Side-chain edits in a minibinder against a 4-vinyl reductase domain protein

The target was the 4-vinyl reductase 4VR domain-containing protein from Methanothermobacter.

Target sequence: MSGLRALIREYRKITDNEIKSETGNGTLMGPRGPLKESIEFRDLLNPSRRYFSAFKEDDKYVSSFRLGHFNIPDIIAGSAAGVSYIGGMNLGRALIKEGLADDTRSLGELMLEHKLGILDVISEEGNGRHLTMDIRVYECIECSGLPNIGRPICFFEAGIIAGALSEILGGRVDAYERRCWTNGYSFCQFDVRARI

Starting binder sequence: GISSIDRLRLMLKILMFQMYEYVRDELKKIKDKKEARKYLKDFIKKFNEKYDEVDKIAKKHENELFLDILKELKVDLKEQVKELREVVS

Modelled complex:
């Protein structure tokens, strides 16, 4: 029994309970609060990453990423999300081409190697030409430990998942984040759709 | 695999390049050259303001890894701005 598998089971149980406790009439929100107006700069410096914090300098690695990631695309304001998603897609494609991953298990190992997060595929369903997946990411480099601001923000991670899976599956893949630290959870949840 | 420094560098340079491509494409959509030049001027101003803010914070927290990457991004910006000016010339 690996410690990582036990941690994934623990996270899945915790996050299942957060989903059961979610609120909102049309705007999805988890139980973690309080709600803040915006992410402050100091919020970027303190990730909440149990697994990755066991590795030296994880806080410096994450804060360096977040300083650039949340500030540079913000220059173009309302278009920052799209730029982050496309950038994530390019990284995801590159990781697959470099790492030779060919399924969701090996994608998860690449994400661990690059300290992007802990991948947990909850469901995968197909109907011939379409595949849908429910994917959770724990300890996401983008959002772990950030405050609730009432909306998801993990466009870069969504892009990574979409780009990587598009290379793995050989089709068009879109990933949409519904649940995030920043809308009241302690994980990321992506609705993934592939057209093969 | 690649080092942690190279991995971080790759992620940030990808974001910088995608921002460049977005700005270039928006500039090409603007038919009035005066408006396009204003858009570019505003982008450069905002980039420099954000760069100074992030640079100050990275220095305060003694994040030398990020400071080195930030210098590389500034060099990339100079080349990108040269290309963007040709788009609106």

The structures and binding outcomes were all predictions, with no experimental measurements behind them.

The first mutant carried p.Leu10Ile in the binder's first helix, and its predicted affinity was neither raised nor lowered relative to the starting design. Leu10 had only grazed target Leu91, and isoleucine made no lasting contact, so little seemed to be at stake. The starting design remained the incumbent, the best design so far.

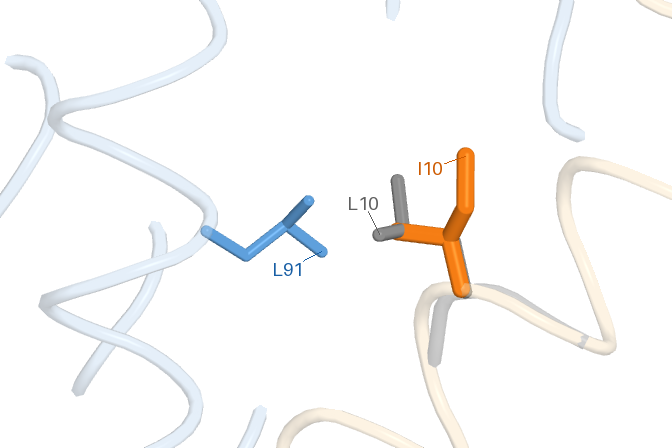
The p.Leu10Ile edit is shown beside target Leu91, with the old side chain gray, the new one orange and the target residue blue. Each close-up shows one of several predicted models, with close polar atoms joined by dashes; the discussion ignores those that don't recur across predictions.

Carrying p.Phe47Ala in its second helix, the binder was predicted to be far stronger, and it became the incumbent. Alanine still touched target Ile75, as phenylalanine had. Binder Tyr51 now reached Ile75 too, binder Val54 met target Leu67, and binder Gln18 gained a hydrogen bond to target Asn90. Removing the bulky ring may have let the helices settle more closely against the target.

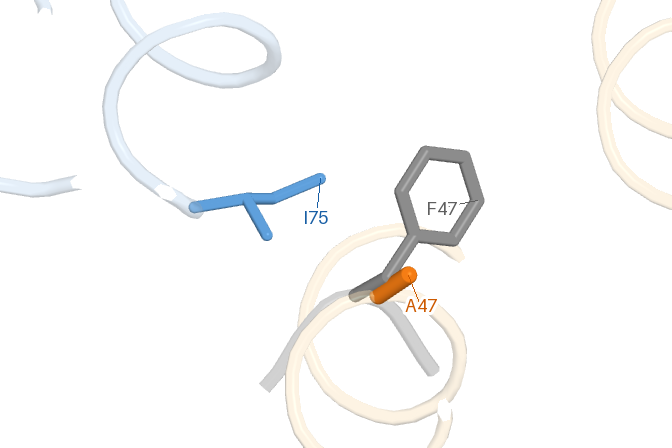
The p.Phe47Ala edit is shown with target Ile75.

Binding was computed for p.His61Leu, which neither helped nor hurt, and the incumbent stayed. This second-helix position exchanged contact with target Phe41 for contact with target Leu45, while binder Val54 lost target Leu67. One hydrophobic partner apparently served about as well as the other.

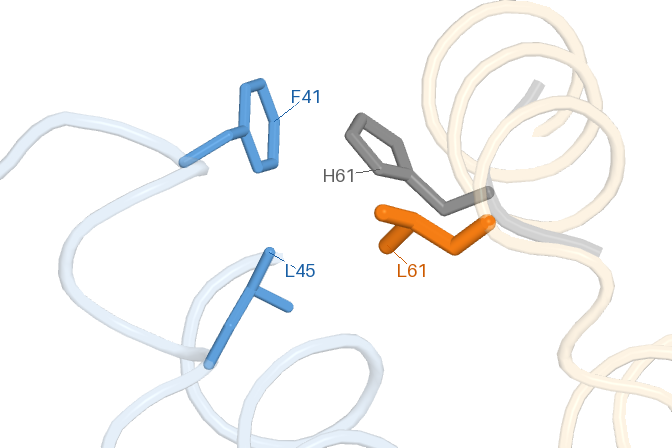
The p.His61Leu edit is shown with target Phe41 and Leu45.

With p.Phe66Tyr in its third helix, the modelled binder gripped the target worse, and the edit was dropped. Both rings lay against target Ser64, Leu67 and Gly68, but binder Arg7 lost its salt bridge to target Glu113, and binder Tyr51 left target Ile75. The added hydroxyl may have been awkward to accommodate, although the local contacts gave no sign of why.

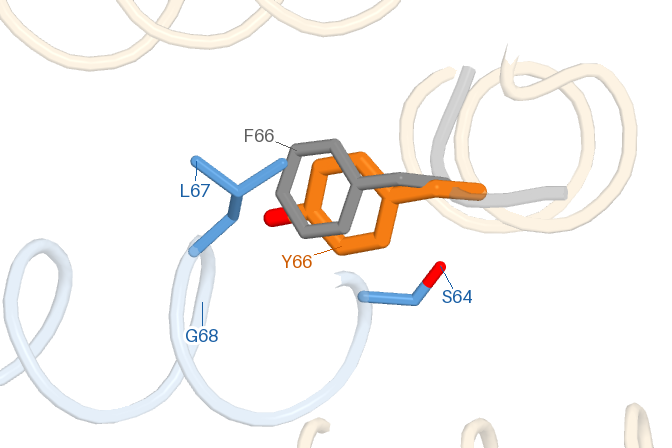
The p.Phe66Tyr edit is shown with target Ser64, Leu67 and Gly68.

For the mutant carrying p.Gln18Asn, predicted association was strongly disfavored relative to the incumbent. From the first helix, glutamine had lain along target Val83, Ile86 and Gly87 while hydrogen bonding to Asn90. Asparagine, one methylene shorter, kept only the hydrogen bond, and the salt bridge of binder Arg7 also disappeared. An amide without glutamine's reach appeared insufficient.

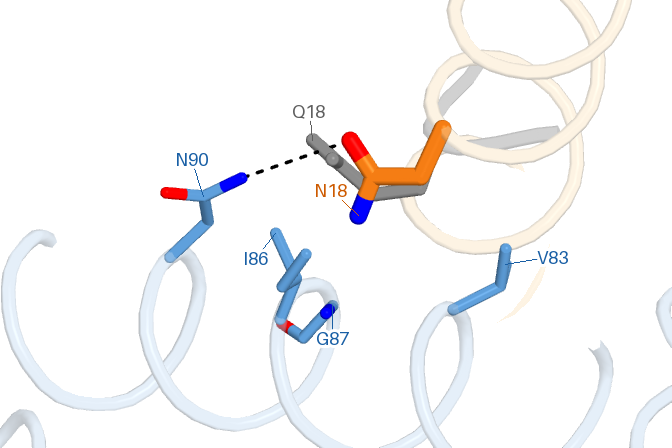
The p.Gln18Asn edit is shown with target Val83, Ile86, Gly87 and Asn90.

The next edit was p.Leu8Phe in the first helix, and computed affinity fell far below the incumbent's. Phenylalanine touched target Ser64 and Phe65 just as leucine had, yet binder Arg7 parted from target Glu113 and binder Tyr51 from target Ile75. A new hydrogen bond from binder Lys50 to target Asn71 did not compensate. The larger, rigid ring plausibly disturbed the seating of the binder.

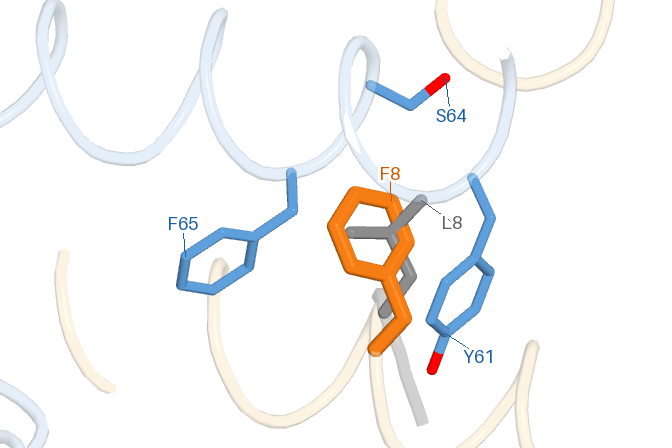
The p.Leu8Phe edit is shown with target Tyr61, Ser64 and Phe65.

Carrying p.Met19Val in the first helix, the mutant was expected to bind more strongly than the incumbent, and replaced it. Methionine had touched target Ile72, Ile75 and Ile76, whereas valine kept Ile72 and Ile76. Binder Lys50 gained contact with target Asp74, while binder Tyr51 and Val54 lost target Ile75 and Leu67, respectively. A compact side chain with less flexibility to surrender may have suited this aliphatic patch.

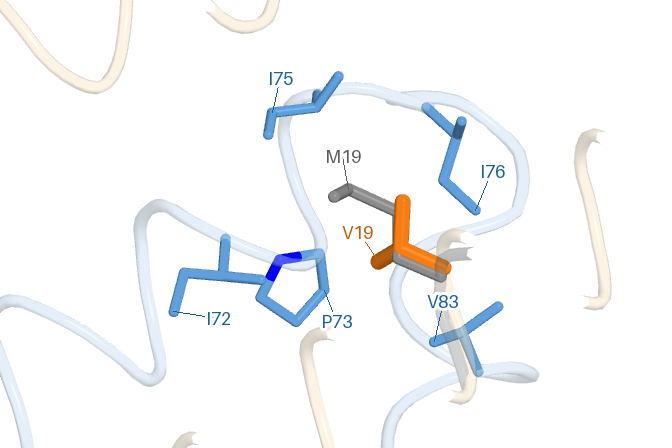
The p.Met19Val edit is shown with target Ile72, Ile75 and Ile76.

Binding was evaluated for p.Leu10Val, which made no clear predicted difference and was not retained. Leucine had rested on target Leu91, and valine found no stable partner. As with isoleucine earlier, this contact seemed dispensable.

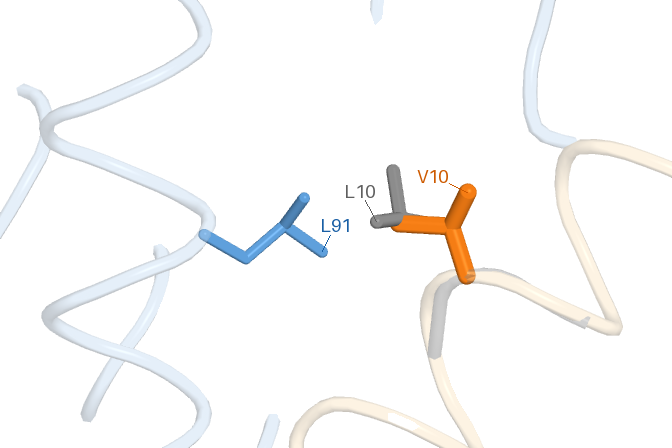
The p.Leu10Val edit is shown with target Leu91.

With p.Met11Leu, the binder was predicted to hold the target less well than the incumbent did. Methionine had extended from the first helix among target Phe65, Leu91, Leu116 and Phe156, and leucine kept all but Leu91. This hydrophobic pocket probably favored the longer, unbranched chain.

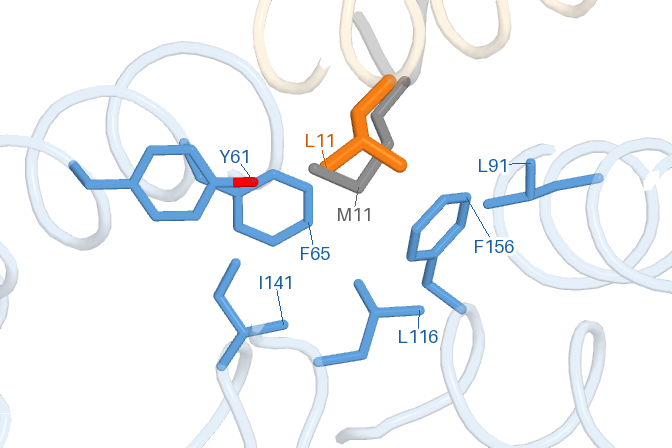
The p.Met11Leu edit is shown with target Phe65, Leu91, Leu116 and Phe156.

For the mutant carrying p.Leu15Tyr in the first helix, modelled association was disfavored, and the incumbent stood. Tyrosine kept leucine's contacts with target His69, Ser84 and Phe156, added Phe65, Ile72 and Pro73, and hydrogen bonded to His69. Elsewhere binder Ser4 gained hydrogen bonds, but binder Arg7 lost its salt bridge. The extra contacts may have reflected crowding by a large ring with a polar tip.

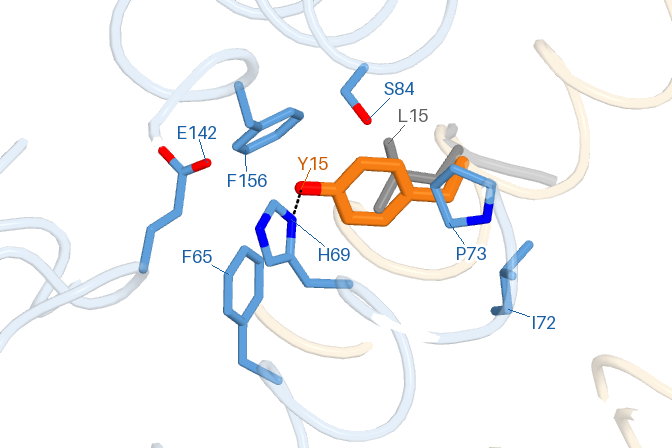
The p.Leu15Tyr edit is shown with target Phe65, His69, Ile72, Pro73, Ser84 and Phe156.

Another mutant carried p.Gln18Leu, and its predicted affinity was greatly lowered relative to the incumbent. Glutamine had touched target Ile86 and Gly87, but leucine met only Ile86. Binder Ile14 lost target Leu91 and binder Arg7 lost target Glu113, despite gains at binder Ser4 and Leu15. Leucine and asparagine both branch nearer the backbone than glutamine, which suggested that this site preferred a slender stem, perhaps with a polar end.

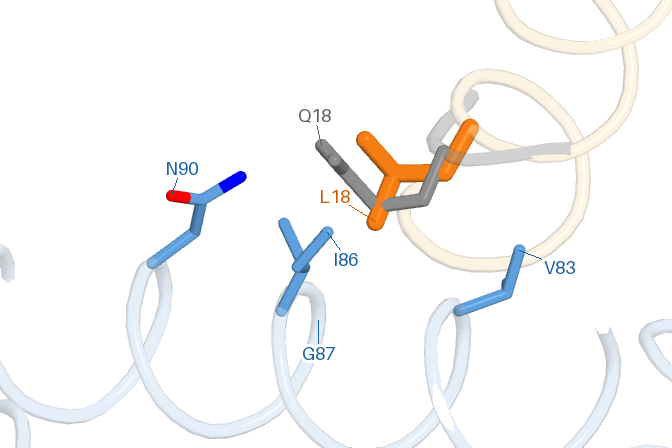
The p.Gln18Leu edit is shown with target Val83, Ile86, Gly87 and Asn90.

Carrying p.Lys50Thr in the second helix, the binder was predicted to be about as strong as the incumbent, which was kept. Threonine preserved contact with target Asn71 and Ile75 but gave up the salt bridge to Asp74. New hydrophobic contacts, from binder Met16 to target Ile72 and Ile75 and from binder Val19 to Ile75, may have offset the loss.

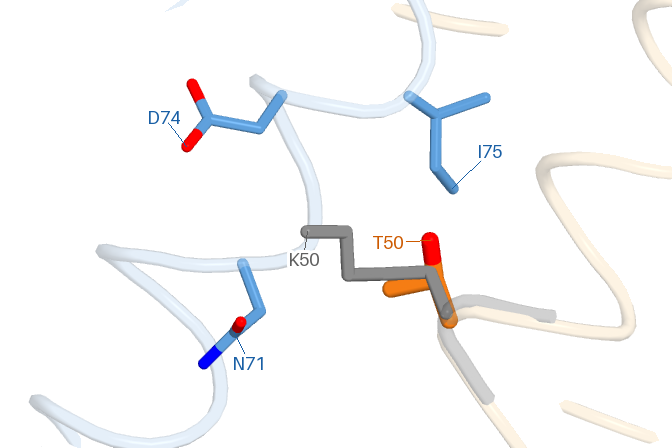
The p.Lys50Thr edit is shown with target Asn71, Asp74 and Ile75.

Binding was computed for p.Arg7Phe in the first helix, which helped greatly and gave a new incumbent. Arginine had formed a salt bridge with target Glu113 and a hydrogen bond with His114. Phenylalanine instead nestled among target Leu91, Leu95, His114 and Leu116. Binder Ser4 gained hydrogen bonds to target Tyr61, His114 and the Glu113 backbone, while binder Met11 lost target Leu91 and binder His61 lost target Phe41. Covering the leucine cluster, with serine taking over the polar partners, was probably worth more than the charge pair.

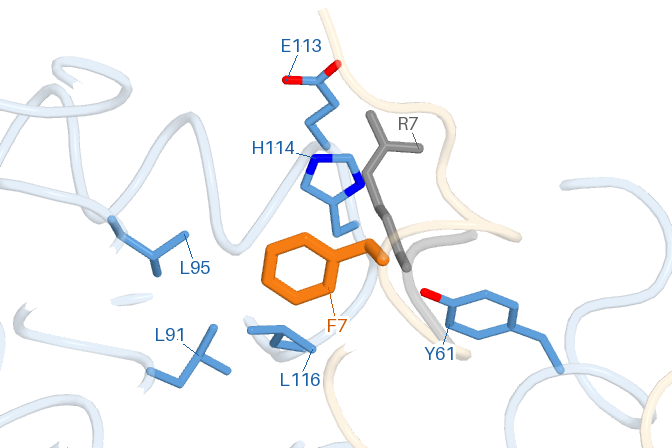
The p.Arg7Phe edit is shown with target Leu91, Leu95, Glu113, His114 and Leu116.

With p.Lys46Arg in the second helix, the modelled grip was about the same, and the incumbent stayed. Lysine had leaned on target Ile75, whereas arginine hydrogen bonded to that residue's backbone, apparently an even exchange.

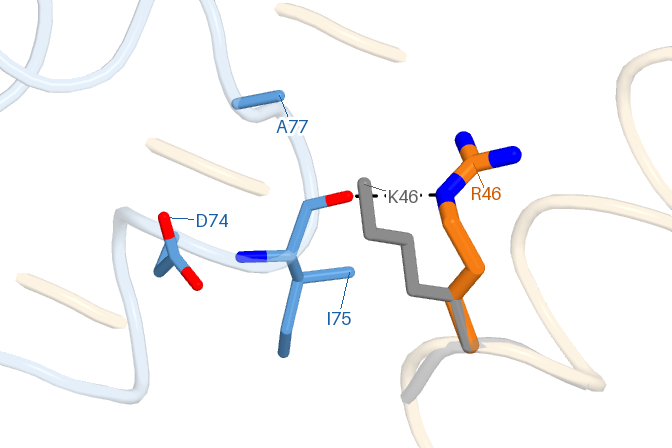
The p.Lys46Arg edit is shown with target Asp74, Ile75 and Ala77.

For the mutant carrying p.Phe66Leu, predicted association was on par with the incumbent, and the edit was set aside. Leucine retained target Ser64 and Leu67 but lost Gly68, while binder Leu12 and Met16 gained target Ile72. Taken with the tyrosine result, this suggested that nonpolar character mattered more here than aromaticity.

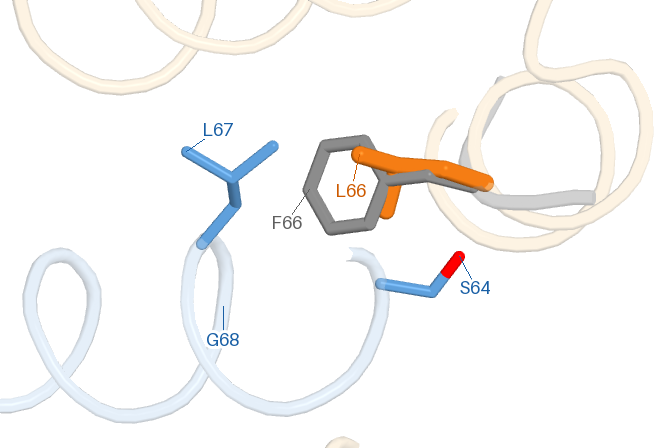
The p.Phe66Leu edit is shown with target Ser64, Leu67 and Gly68.

The next edit was p.Val23His in the first helix, and computed affinity was lowered relative to the incumbent. Valine had only brushed target Ile76, and histidine pressed against it. Although contacts formed elsewhere, binder Tyr22 lost its hydrogen bond to target Ser79 and its contact with target Val83, and binder Ala47 left target Ile75. The larger, polar ring may have displaced its neighbors.

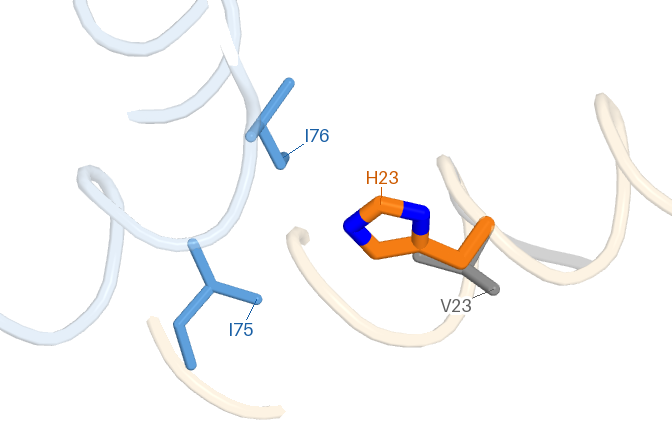
The p.Val23His edit is shown with target Ile75 and Ile76.

Carrying p.Glu62Asp in a loop, the mutant was expected to bind no differently, and the incumbent remained. Either acid made only glancing contact with target Lys60, so shortening the side chain presumably changed little.

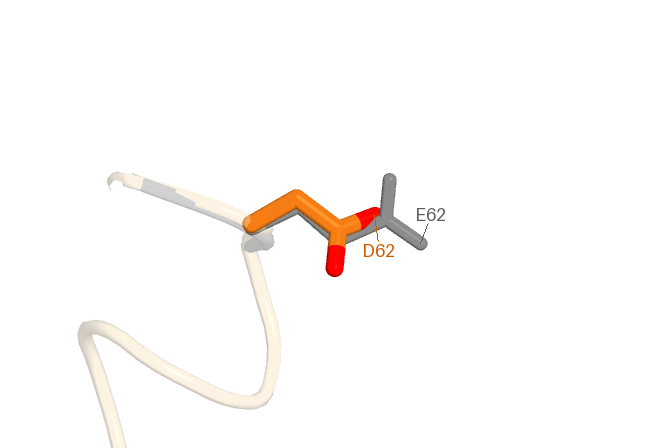
The p.Glu62Asp edit is shown with no target residue near enough to be drawn.

Binding was evaluated for p.Met16Val in the first helix, which was predicted neither to help nor to hurt and was not kept. Valine sat against target Ile72, which methionine had scarcely reached, while binder Lys50 lost some contact with target Asp74. These small changes may have cancelled.

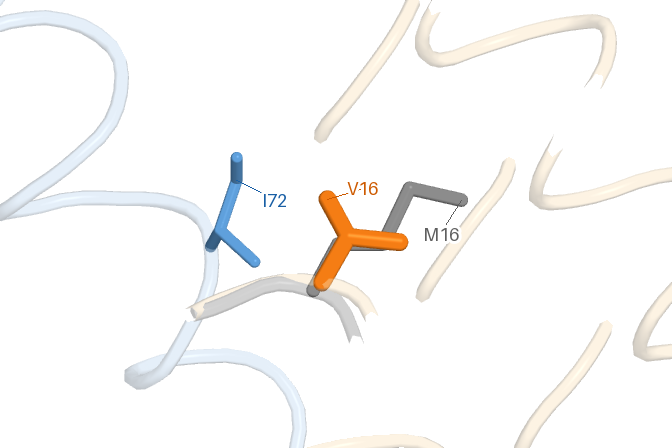
The p.Met16Val edit is shown with target Ile72.

The best design overall combined p.Phe47Ala, p.Met19Val and p.Arg7Phe. It was predicted to bind far better than the starting design, and its interface was modelled with confidence.

Final binder sequence: GISSIDFLRLMLKILMFQVYEYVRDELKKIKDKKEARKYLKDFIKKANEKYDEVDKIAKKHENELFLDILKELKVDLKEQVKELREVVS

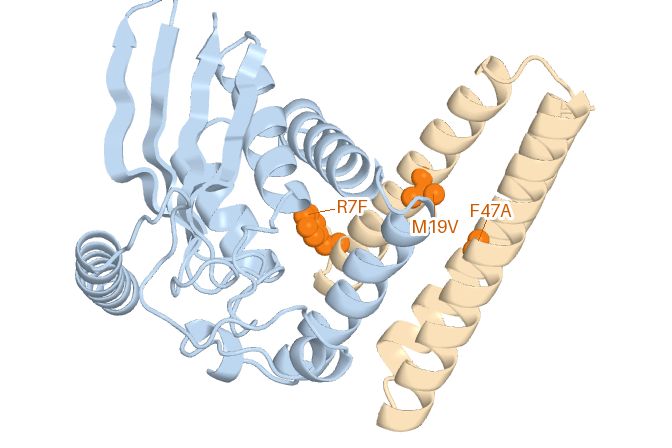
The whole final complex is shown with the target pale blue, the binder pale orange and the side chains that differ from the start as orange spheres.

Against this target, the predictions favored a first helix with a closely sized, mainly hydrophobic face. On the binder, that meant phenylalanine at position 7 for the target's leucine cluster, leucines at 8 and 15, a long methionine at 11 and a compact valine at 19. Glutamine was strongly preferred at 18, and binder Ser4 and Tyr22 supplied hydrogen bonds at either end of the face. The supporting helices did best with a small residue at 47, opposite target Ile75, and a nonpolar one at 66. Binder positions 10, 16, 46, 50, 61 and 62 tolerated the replacements tried.

The predictions argued against the larger rings tried at binder positions 8, 15, 23 and 47, shorter branched chains at 11 and 18, and tyrosine at 66. They favored well-fitted nonpolar side chains over simply adding contacts or preserving salt bridges.